A loop methionine, flanked by a valine and an arginine, marks the site considered here on a DUF2141 domain-containing protein from Sphingomonadales. A second loop presents a phenylalanine and a leucine, and a 63-residue minibinder lays two helices across both.

Target sequence: MLRSFLNAAAALSTALLATQAASEDVIVMVSGVEGQKGDVACRLYNSPRNFPFGRGTAGEDRTKRAAGAAACVFRGLAPGNYALVVALLPEGQADITRDFLGRPRQPWGVSNNIRHVMRPPRFHEAAFTLEGGKSLSLTIALAK

Starting binder sequence: NEEARKKIEQFINFLKKLLKEVIEEAEKTDDEEELEDFAEEILEWVKEMFEDFKEALREALAQ

Predicted structure:
């Protein structure tokens, strides 16, 4: 009796997760760095924690710049709220570097193109909603 | 030492500008929960900056 109930609960949980595993894509384009060399590095966040410069992302992608191509692609995302941080990094550099005032040294930007003079953007300012059945394409402007 | 003094001045000026921007943003809402969340985010940011500032100051003083 108890084993049968636990198996039924496990099966229901698995079916629910499989139903929510619908495959949606986010395609990222960049602007503002024409003629500049480097890799486009993208980090996807699904919560305010550690946004915008911390670890603990929902996904990462990195590509060499090519004219007219998507800079980053995130596939198979569940519906929900996300935010992107994108930077143009020198080849061989794993992460944004910042000066002692916390200002990024490389061109960077976030979704919704939020930028403040002194403080970093907040997750909710950069957030976008990925709905079931709708892939998204967005353009992020990079600047220092 | 001159380099250390310059970094302290830069850090103080940065904090003044940051505080002004934080106050302006805080004045846009009366929601206590929103203000508390904003304050926590700013404090975490300042904590990270202060660690980087301390390292920059140590480097300047080692010269």
């Amino acid at each position: 009796m108890l084993r049968s109930f636990l198996n039924a609960a496990a099966a229901l949980s698995t079916a629910l997760l499989a139903t929510q595993a619908a495959s949606e894509d986010v395609i990222v384009m960049v602007s503002g760095v024409e003629g500049q060399k480097g890799d486009v590095a993208c980090r996807l966040y699904n919560s305010p924690r550690n946004f915008p410069f911390g670890r603990g992302t929902a996904g990462e992608d990195r590509t060499k710049r090519a004219a007219g191509a998507a800079a980053c692609v995130f596939r198979g995302l569940a519906p929900g709220n996300y935010a992107l941080v994108v930077a143009l990094l020198p080849e061989g550099q794993a992460d944004i570097t910042r000066d002692f005032l916390g200002r990024p040294r490389q061109p960077w930007g976030v979704s919704n193109n939020i930028r403040h003079v002194m403080r970093p953007p907040r997750f909710h300012e950069a957030a976008f909603t990925l709905e079931g059945g709708k892939s998204l394409s967005l353009t992020i402007a990079l600047a220092k | 030492n001159e380099e250390a003094r310059k970094k302290i001045e830069q850090f103080i000026n940065f904090l003044k500008k940051l505080l002004k921007e934080v106050i302006e943003e805080a004045e846009k809402t009366d929601d206590e929960e929103e203000l508390e969340d904003f304050a926590e985010e700013i404090l975490e940011w300042v904590k990270e900056m202060f660690e980087d500032f301390k390292e920059a100051l140590r480097e300047a003083l080692a010269q």

All structures and binding effects come from predictions of the complex, and none is measured. Substitutions are always in the binder, and each design is compared with the running best, initially the starting sequence.

Design 1 carries p.Glu25Phe + p.Asp52Ala. Glu25, in helix 1, forms a salt bridge with target Arg119 but lies near the like charge of target Glu125; Asp52, in helix 2, grazes target Asp99 and Phe100. The pair makes no appreciable difference to predicted complex formation. Phe25 only brushes target Arg122, Ala52 rests against Phe100, and binder Glu21 trades its hydrogen bonds to the target backbone for a salt bridge with Arg119. These changes may offset one another.

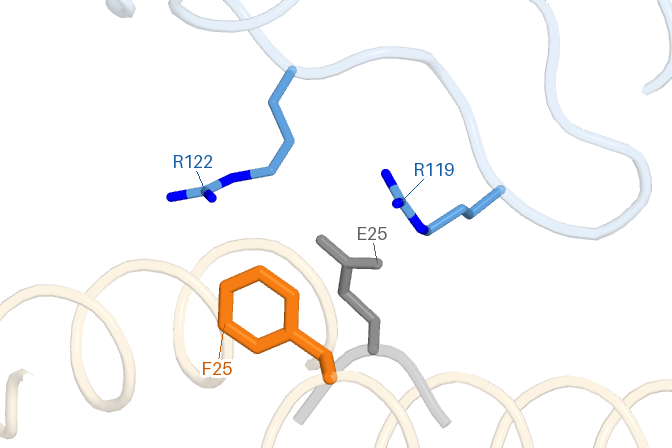
The p.Glu25Phe site, with the old side chain in gray, the new one in orange, and target Arg119 and Arg122 in blue. These views use one predicted model apiece and draw its polar contacts as dashes; the discussion ignores those that don't recur across predictions.

Design 2 carries p.Glu25Phe alone, again removing a partner of target Arg119. When introduced into this binder, it has essentially no effect on predicted binding. The ring scarcely reaches target Arg122, and binder Glu21 again takes over the salt bridge, which may compensate.

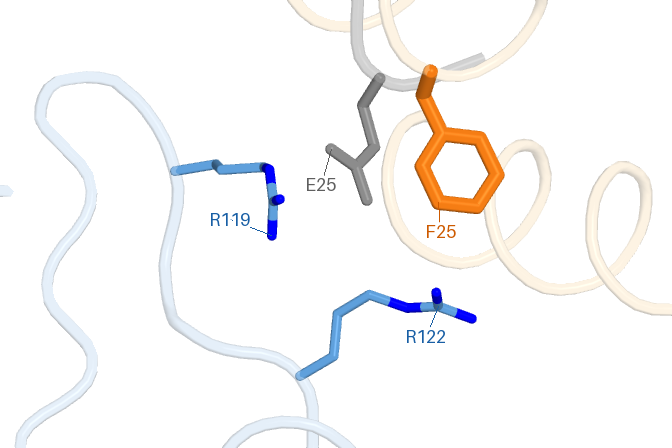
The p.Glu25Phe site with target Arg119 and Arg122.

Design 3 carries p.Leu18Thr + p.Glu25Phe. Leu18, in helix 1, lies against target Met118 and Arg119, the arginine that Glu25 also engages. Introducing the pair is predicted to lower binding. No reliable arrangement of the complex emerges, so new contacts cannot be assigned. Because p.Glu25Phe alone is neutral, the likely cause is the smaller, more polar threonine, at least in this combination.

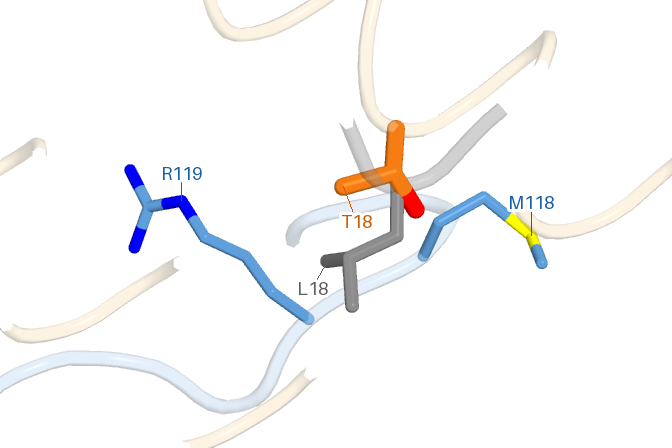
The p.Leu18Thr site with target Met118 and Arg119.

Design 4 carries p.Met49Arg, replacing a helix 2 methionine that touches target Leu101. The predicted consequence for complex formation is a large gain, and this becomes the running best. Arg49 lies along target Leu101 and Gly102 and hydrogen-bonds to the Phe100 backbone, despite the nearby positive charge of target Arg98. Binder Phe11 now reaches Phe100, and binder Trp45 bonds to the target Met118 backbone, although some contacts with Arg119 lapse. The gain may reflect better overall seating against the loops more than any single bond.

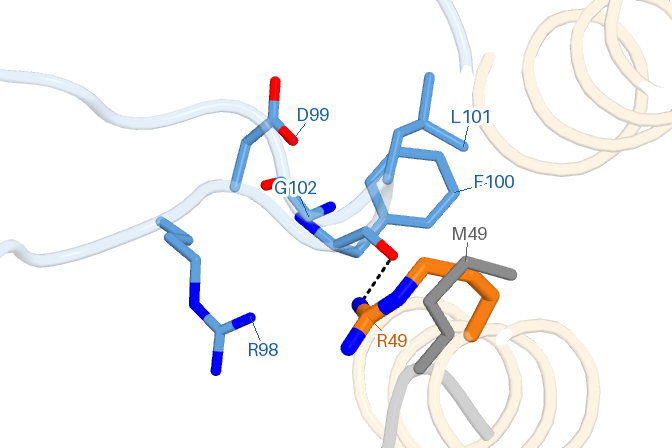
The p.Met49Arg site with target Arg98 through Gly102.

Design 5 carries p.Val22Ile, at a helix 1 position without persistent target contact. In this binder, the substitution has little effect on computed binding. Ile22 also stays clear of the target, so its extra carbon probably has nothing there to cover.

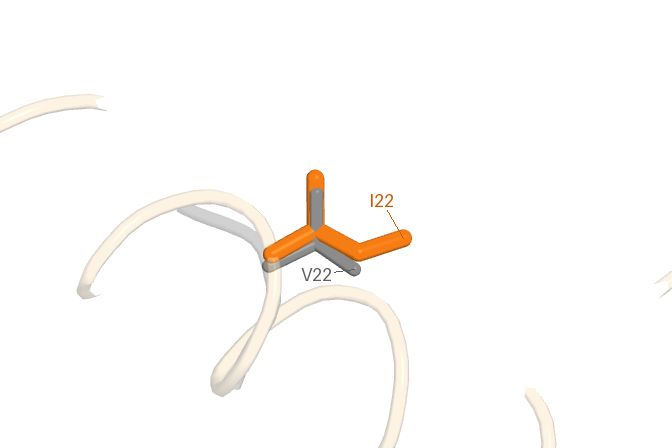
The p.Val22Ile site, with no target residue near enough to draw.

Design 6 carries p.Lys17Ile, replacing a helix 1 lysine that leans on target Met118. Introducing it is expected to raise binding, and it joins Arg49 in the running best. Ile17 covers both target Val117 and Met118, while binder Glu21 recovers a hydrogen bond to the Arg119 backbone. A branched hydrocarbon plausibly suits these two nonpolar residues better than a flexible, charged lysine does.

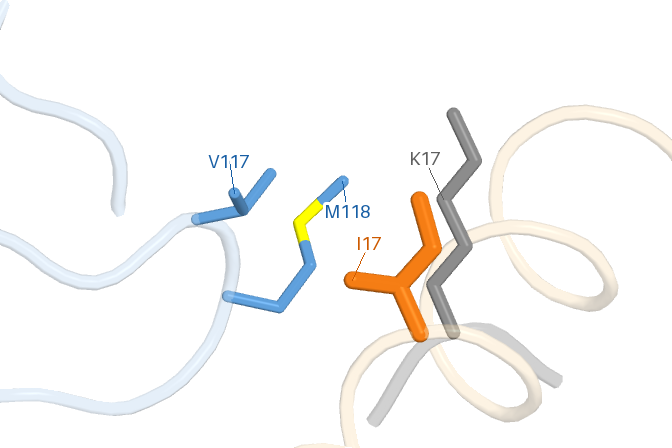
The p.Lys17Ile site with target Val117 and Met118.

Design 7 carries p.Glu25Tyr. In the running best, Glu25 forms salt bridges with target Arg119 and Arg122 and a hydrogen bond with His124, while remaining near Glu125. Modelled complex formation is about the same. Tyr25 lies against both arginines and hydrogen-bonds to Arg122; this, with relief of the repulsion from Glu125, may balance the lost salt bridges.

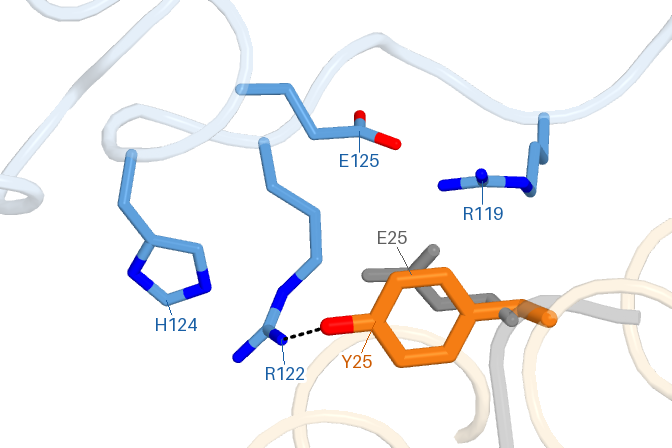
The p.Glu25Tyr site with target Arg119, Arg122, His124 and Glu125.

Design 8 carries p.Leu18Asp + p.Phe38Asp. Leu18 contacts target Met118 and Arg119, and Phe38, in helix 2, contacts target Arg122. When introduced together, the substitutions severely impair predicted binding, and the binder cannot be placed with confidence. Although the arginines offer opposite charges, short carboxylates probably cannot replace the nonpolar packing and may destabilize the helices. The share of each substitution is unresolved.

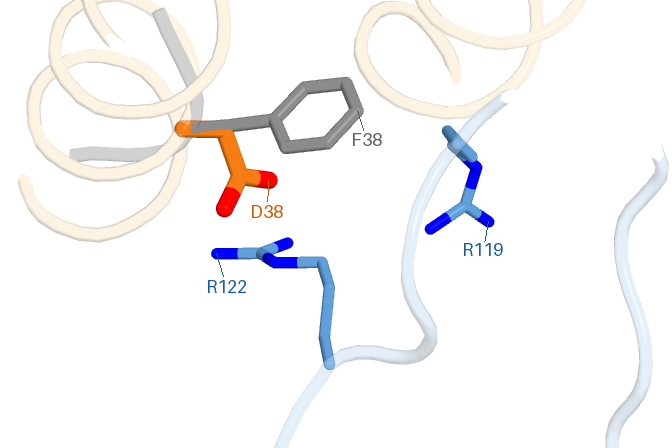
The p.Phe38Asp site, superimposed on the earlier design's pose, with target Arg119 and Arg122.

Design 9 carries p.Phe14Ile, replacing a helix 1 ring that touches target Leu101 and Met118, one from each loop. Introducing it is predicted to lower binding sharply. Ile14 still reaches both residues, but binder Glu21 loses its hold on target His116 and Val117. Hydrophobicity alone seems insufficient, and the broad, flat ring may be needed to fill the space between the loops.

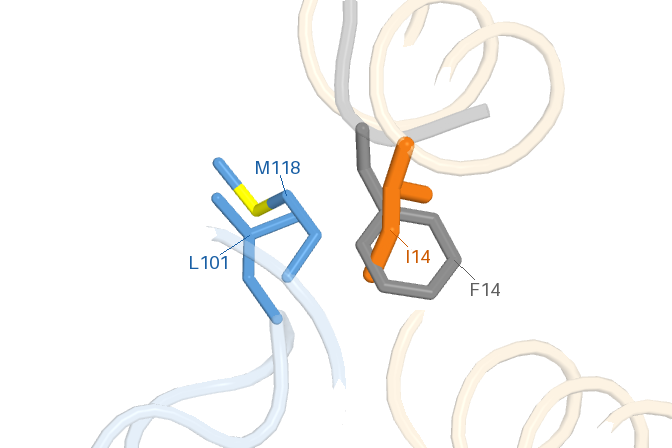
The p.Phe14Ile site with target Leu101 and Met118.

Design 10 carries p.Glu25Tyr + p.Arg49Val. Glu25 engages target Arg119, Arg122 and His124, while Arg49 bonds to the target Phe100 backbone and touches Leu101 and Gly102. The computed result for complex formation is no clear difference. Tyr25 merely skims Arg122, Val49 keeps contact with Leu101, and binder Glu21, Phe38 and Trp45 gain interactions with Arg119. The Arg49 hydrogen bond thus appears dispensable here, perhaps because compact valine fits and the neighbors adjust.

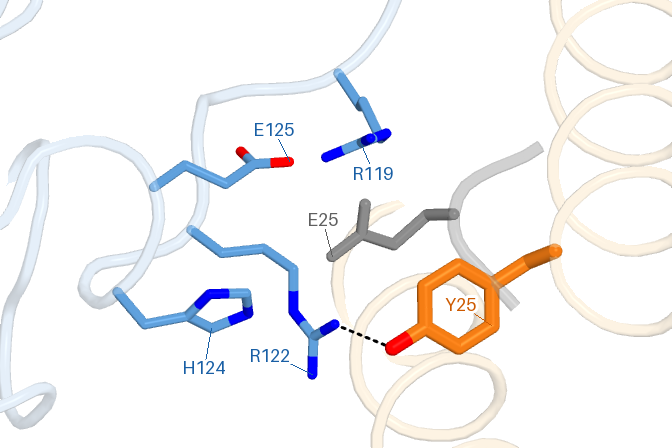
The p.Glu25Tyr site with target Arg119, Arg122, His124 and Glu125.

Design 11 carries p.Ile23Lys + p.Asp52Ala. Ile23, in helix 1, makes no sustained target contact, and Asp52 now rests against target Phe100. When introduced into this binder, the pair improves predicted binding, and both substitutions enter the running best. Lys23 stays off the target and Ala52 retains Phe100, so the contacts do not explain the gain. Alanine may be a better helix former and neighbor for the ring, but it brings no evident gain in design 1, and neither substitution can be credited alone.

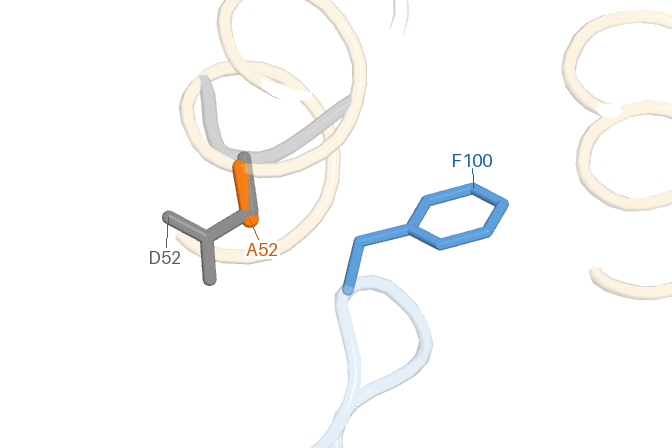
The p.Asp52Ala site with target Phe100.

Design 12 carries p.Phe14Asp, at the ring that spans target Leu101 and Met118. Introducing it is expected to lower binding greatly. Asp14 touches both residues, but target Phe100 loses its contact with binder Phe11 and its hydrogen bond from Arg49. Removing the ring and placing a charge between nonpolar side chains are both likely to be costly.

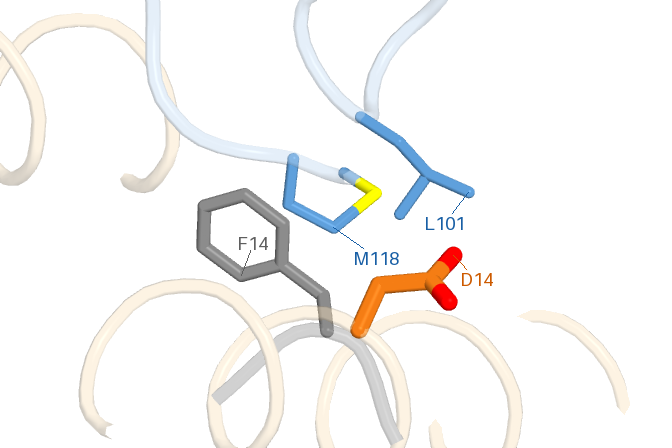
The p.Phe14Asp site with target Leu101 and Met118.

Design 13 carries p.Glu21Pro + p.Phe38Tyr. Glu21, in helix 1, touches target His116 and hydrogen-bonds to the backbone of Val117, Met118 and Arg119; Phe38 lies against target Arg119 and Arg122. The predicted consequence for complex formation is a large loss. Pro21 hardly meets the loop, Tyr38 retains only Arg122, and binder Glu25 loses its bond to target His124. Proline cannot reproduce the glutamate's hydrogen bonds and tends to distort helices, making it a plausible cause, although tyrosine may contribute.

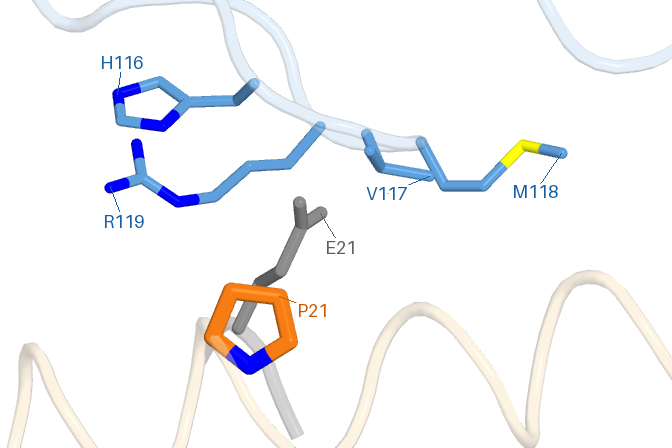
The p.Glu21Pro site with target His116 through Arg119.

Design 14 carries p.Phe14Arg, again replacing the partner of target Leu101 and Met118. In this binder, the substitution strongly impairs modelled binding. Arg14 reaches both residues but also meets the like-charged target Arg103, and binder Trp45 loses its bond to the Met118 backbone. Repulsion may add to the cost, though the common feature of all three replacements is loss of the aromatic ring.

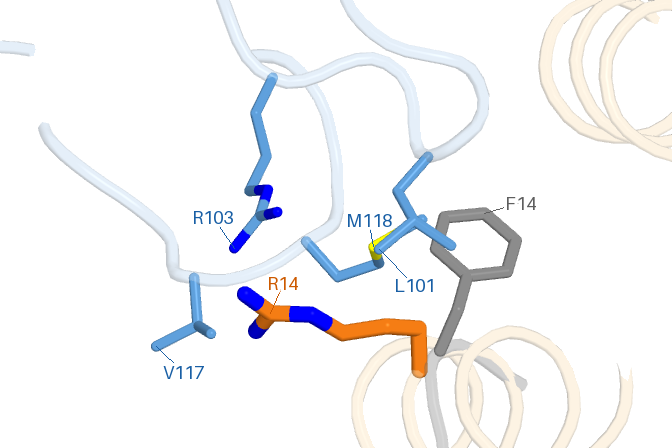
The p.Phe14Arg site with target Leu101, Arg103, Val117 and Met118.

Design 15 carries p.Asp37Asn + p.Arg49Tyr, both in helix 2. Asp37 grazes target Arg122, and Arg49 engages target Phe100 through Gly102. Introducing the pair is predicted to lower binding. Asn37 remains peripheral, while Tyr49 makes only glancing contacts. Binder Trp45 parts from target Phe53 and Gly102, and binder Phe11 from Phe100. A bulky, rigid ring may fit position 49 less well than arginine or valine, though its effect is not isolated.

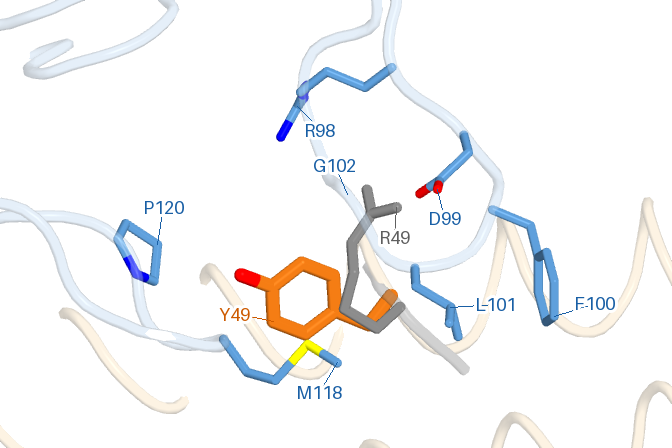
The p.Arg49Tyr site with target Arg98 through Gly102, Met118 and Pro120.

Design 16 carries p.Glu40Lys + p.Phe50Tyr, at helix 2 positions that do not consistently touch the target. The pair makes little difference to computed complex formation. Both new side chains also remain outside the interface, which probably explains the tolerance.

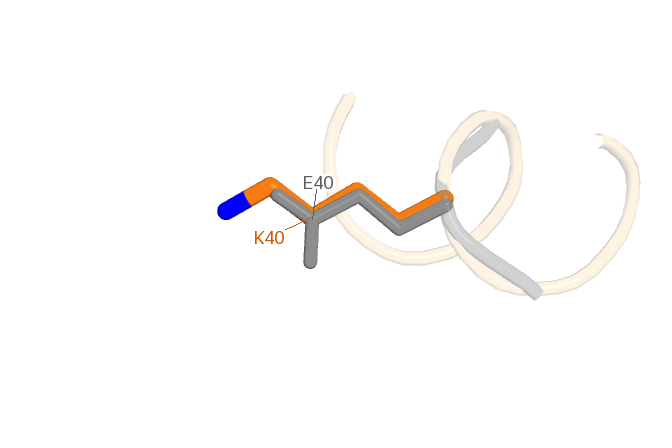
The p.Glu40Lys site, with no target residue near enough to draw.

The overall best is design 11, which differs from the start by p.Lys17Ile + p.Ile23Lys + p.Met49Arg + p.Asp52Ala. It is predicted to bind far better than the starting binder, and its interface is modelled with confidence.

Final binder sequence: NEEARKKIEQFINFLKILLKEVKEEAEKTDDEEELEDFAEEILEWVKERFEAFKEALREALAQ

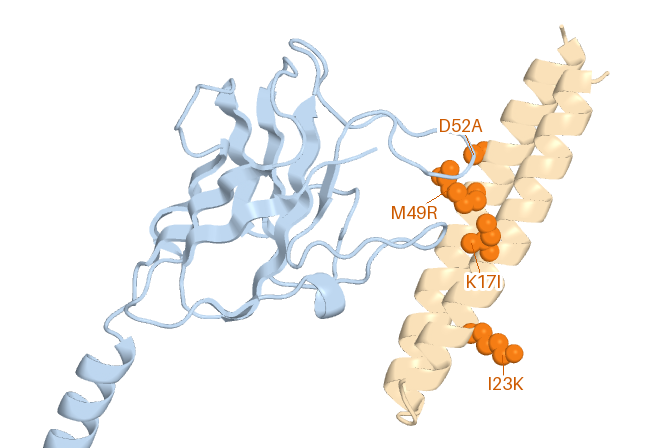
The final complex, with the target in pale blue, the binder in pale orange, and side chains that differ from the start as orange spheres.

The predictions favor a binder that covers the nonpolar side chains of both target loops and hydrogen-bonds to their backbone. In helix 1, this means aromatic Phe14 between target Leu101 and Met118, aliphatic Ile17 and Leu18 around Met118, and Glu21 facing the backbone of Val117 through Arg119. In helix 2, Trp45 covers target Phe53, Gly102 and Pro120, while Phe38 and Glu41 meet target Arg122. Binder Lys7, Gln10, Phe11, Ala52, Phe53 and Ala56 surround target Phe100. Among these residues, those never substituted are supported by modelled contacts alone.

Position 49 favors arginine over methionine, with valine tolerated alongside Tyr25, and position 25 accepts glutamate or an aromatic residue. The predictions disfavor aliphatic or charged replacements for Phe14. On the less certain evidence of paired substitutions, they also argue against small polar residues at position 18, aspartate at 38, proline at 21 and tyrosine at 49. Despite the site's many arginines, added negative charge appears to be a poor substitute for close nonpolar packing.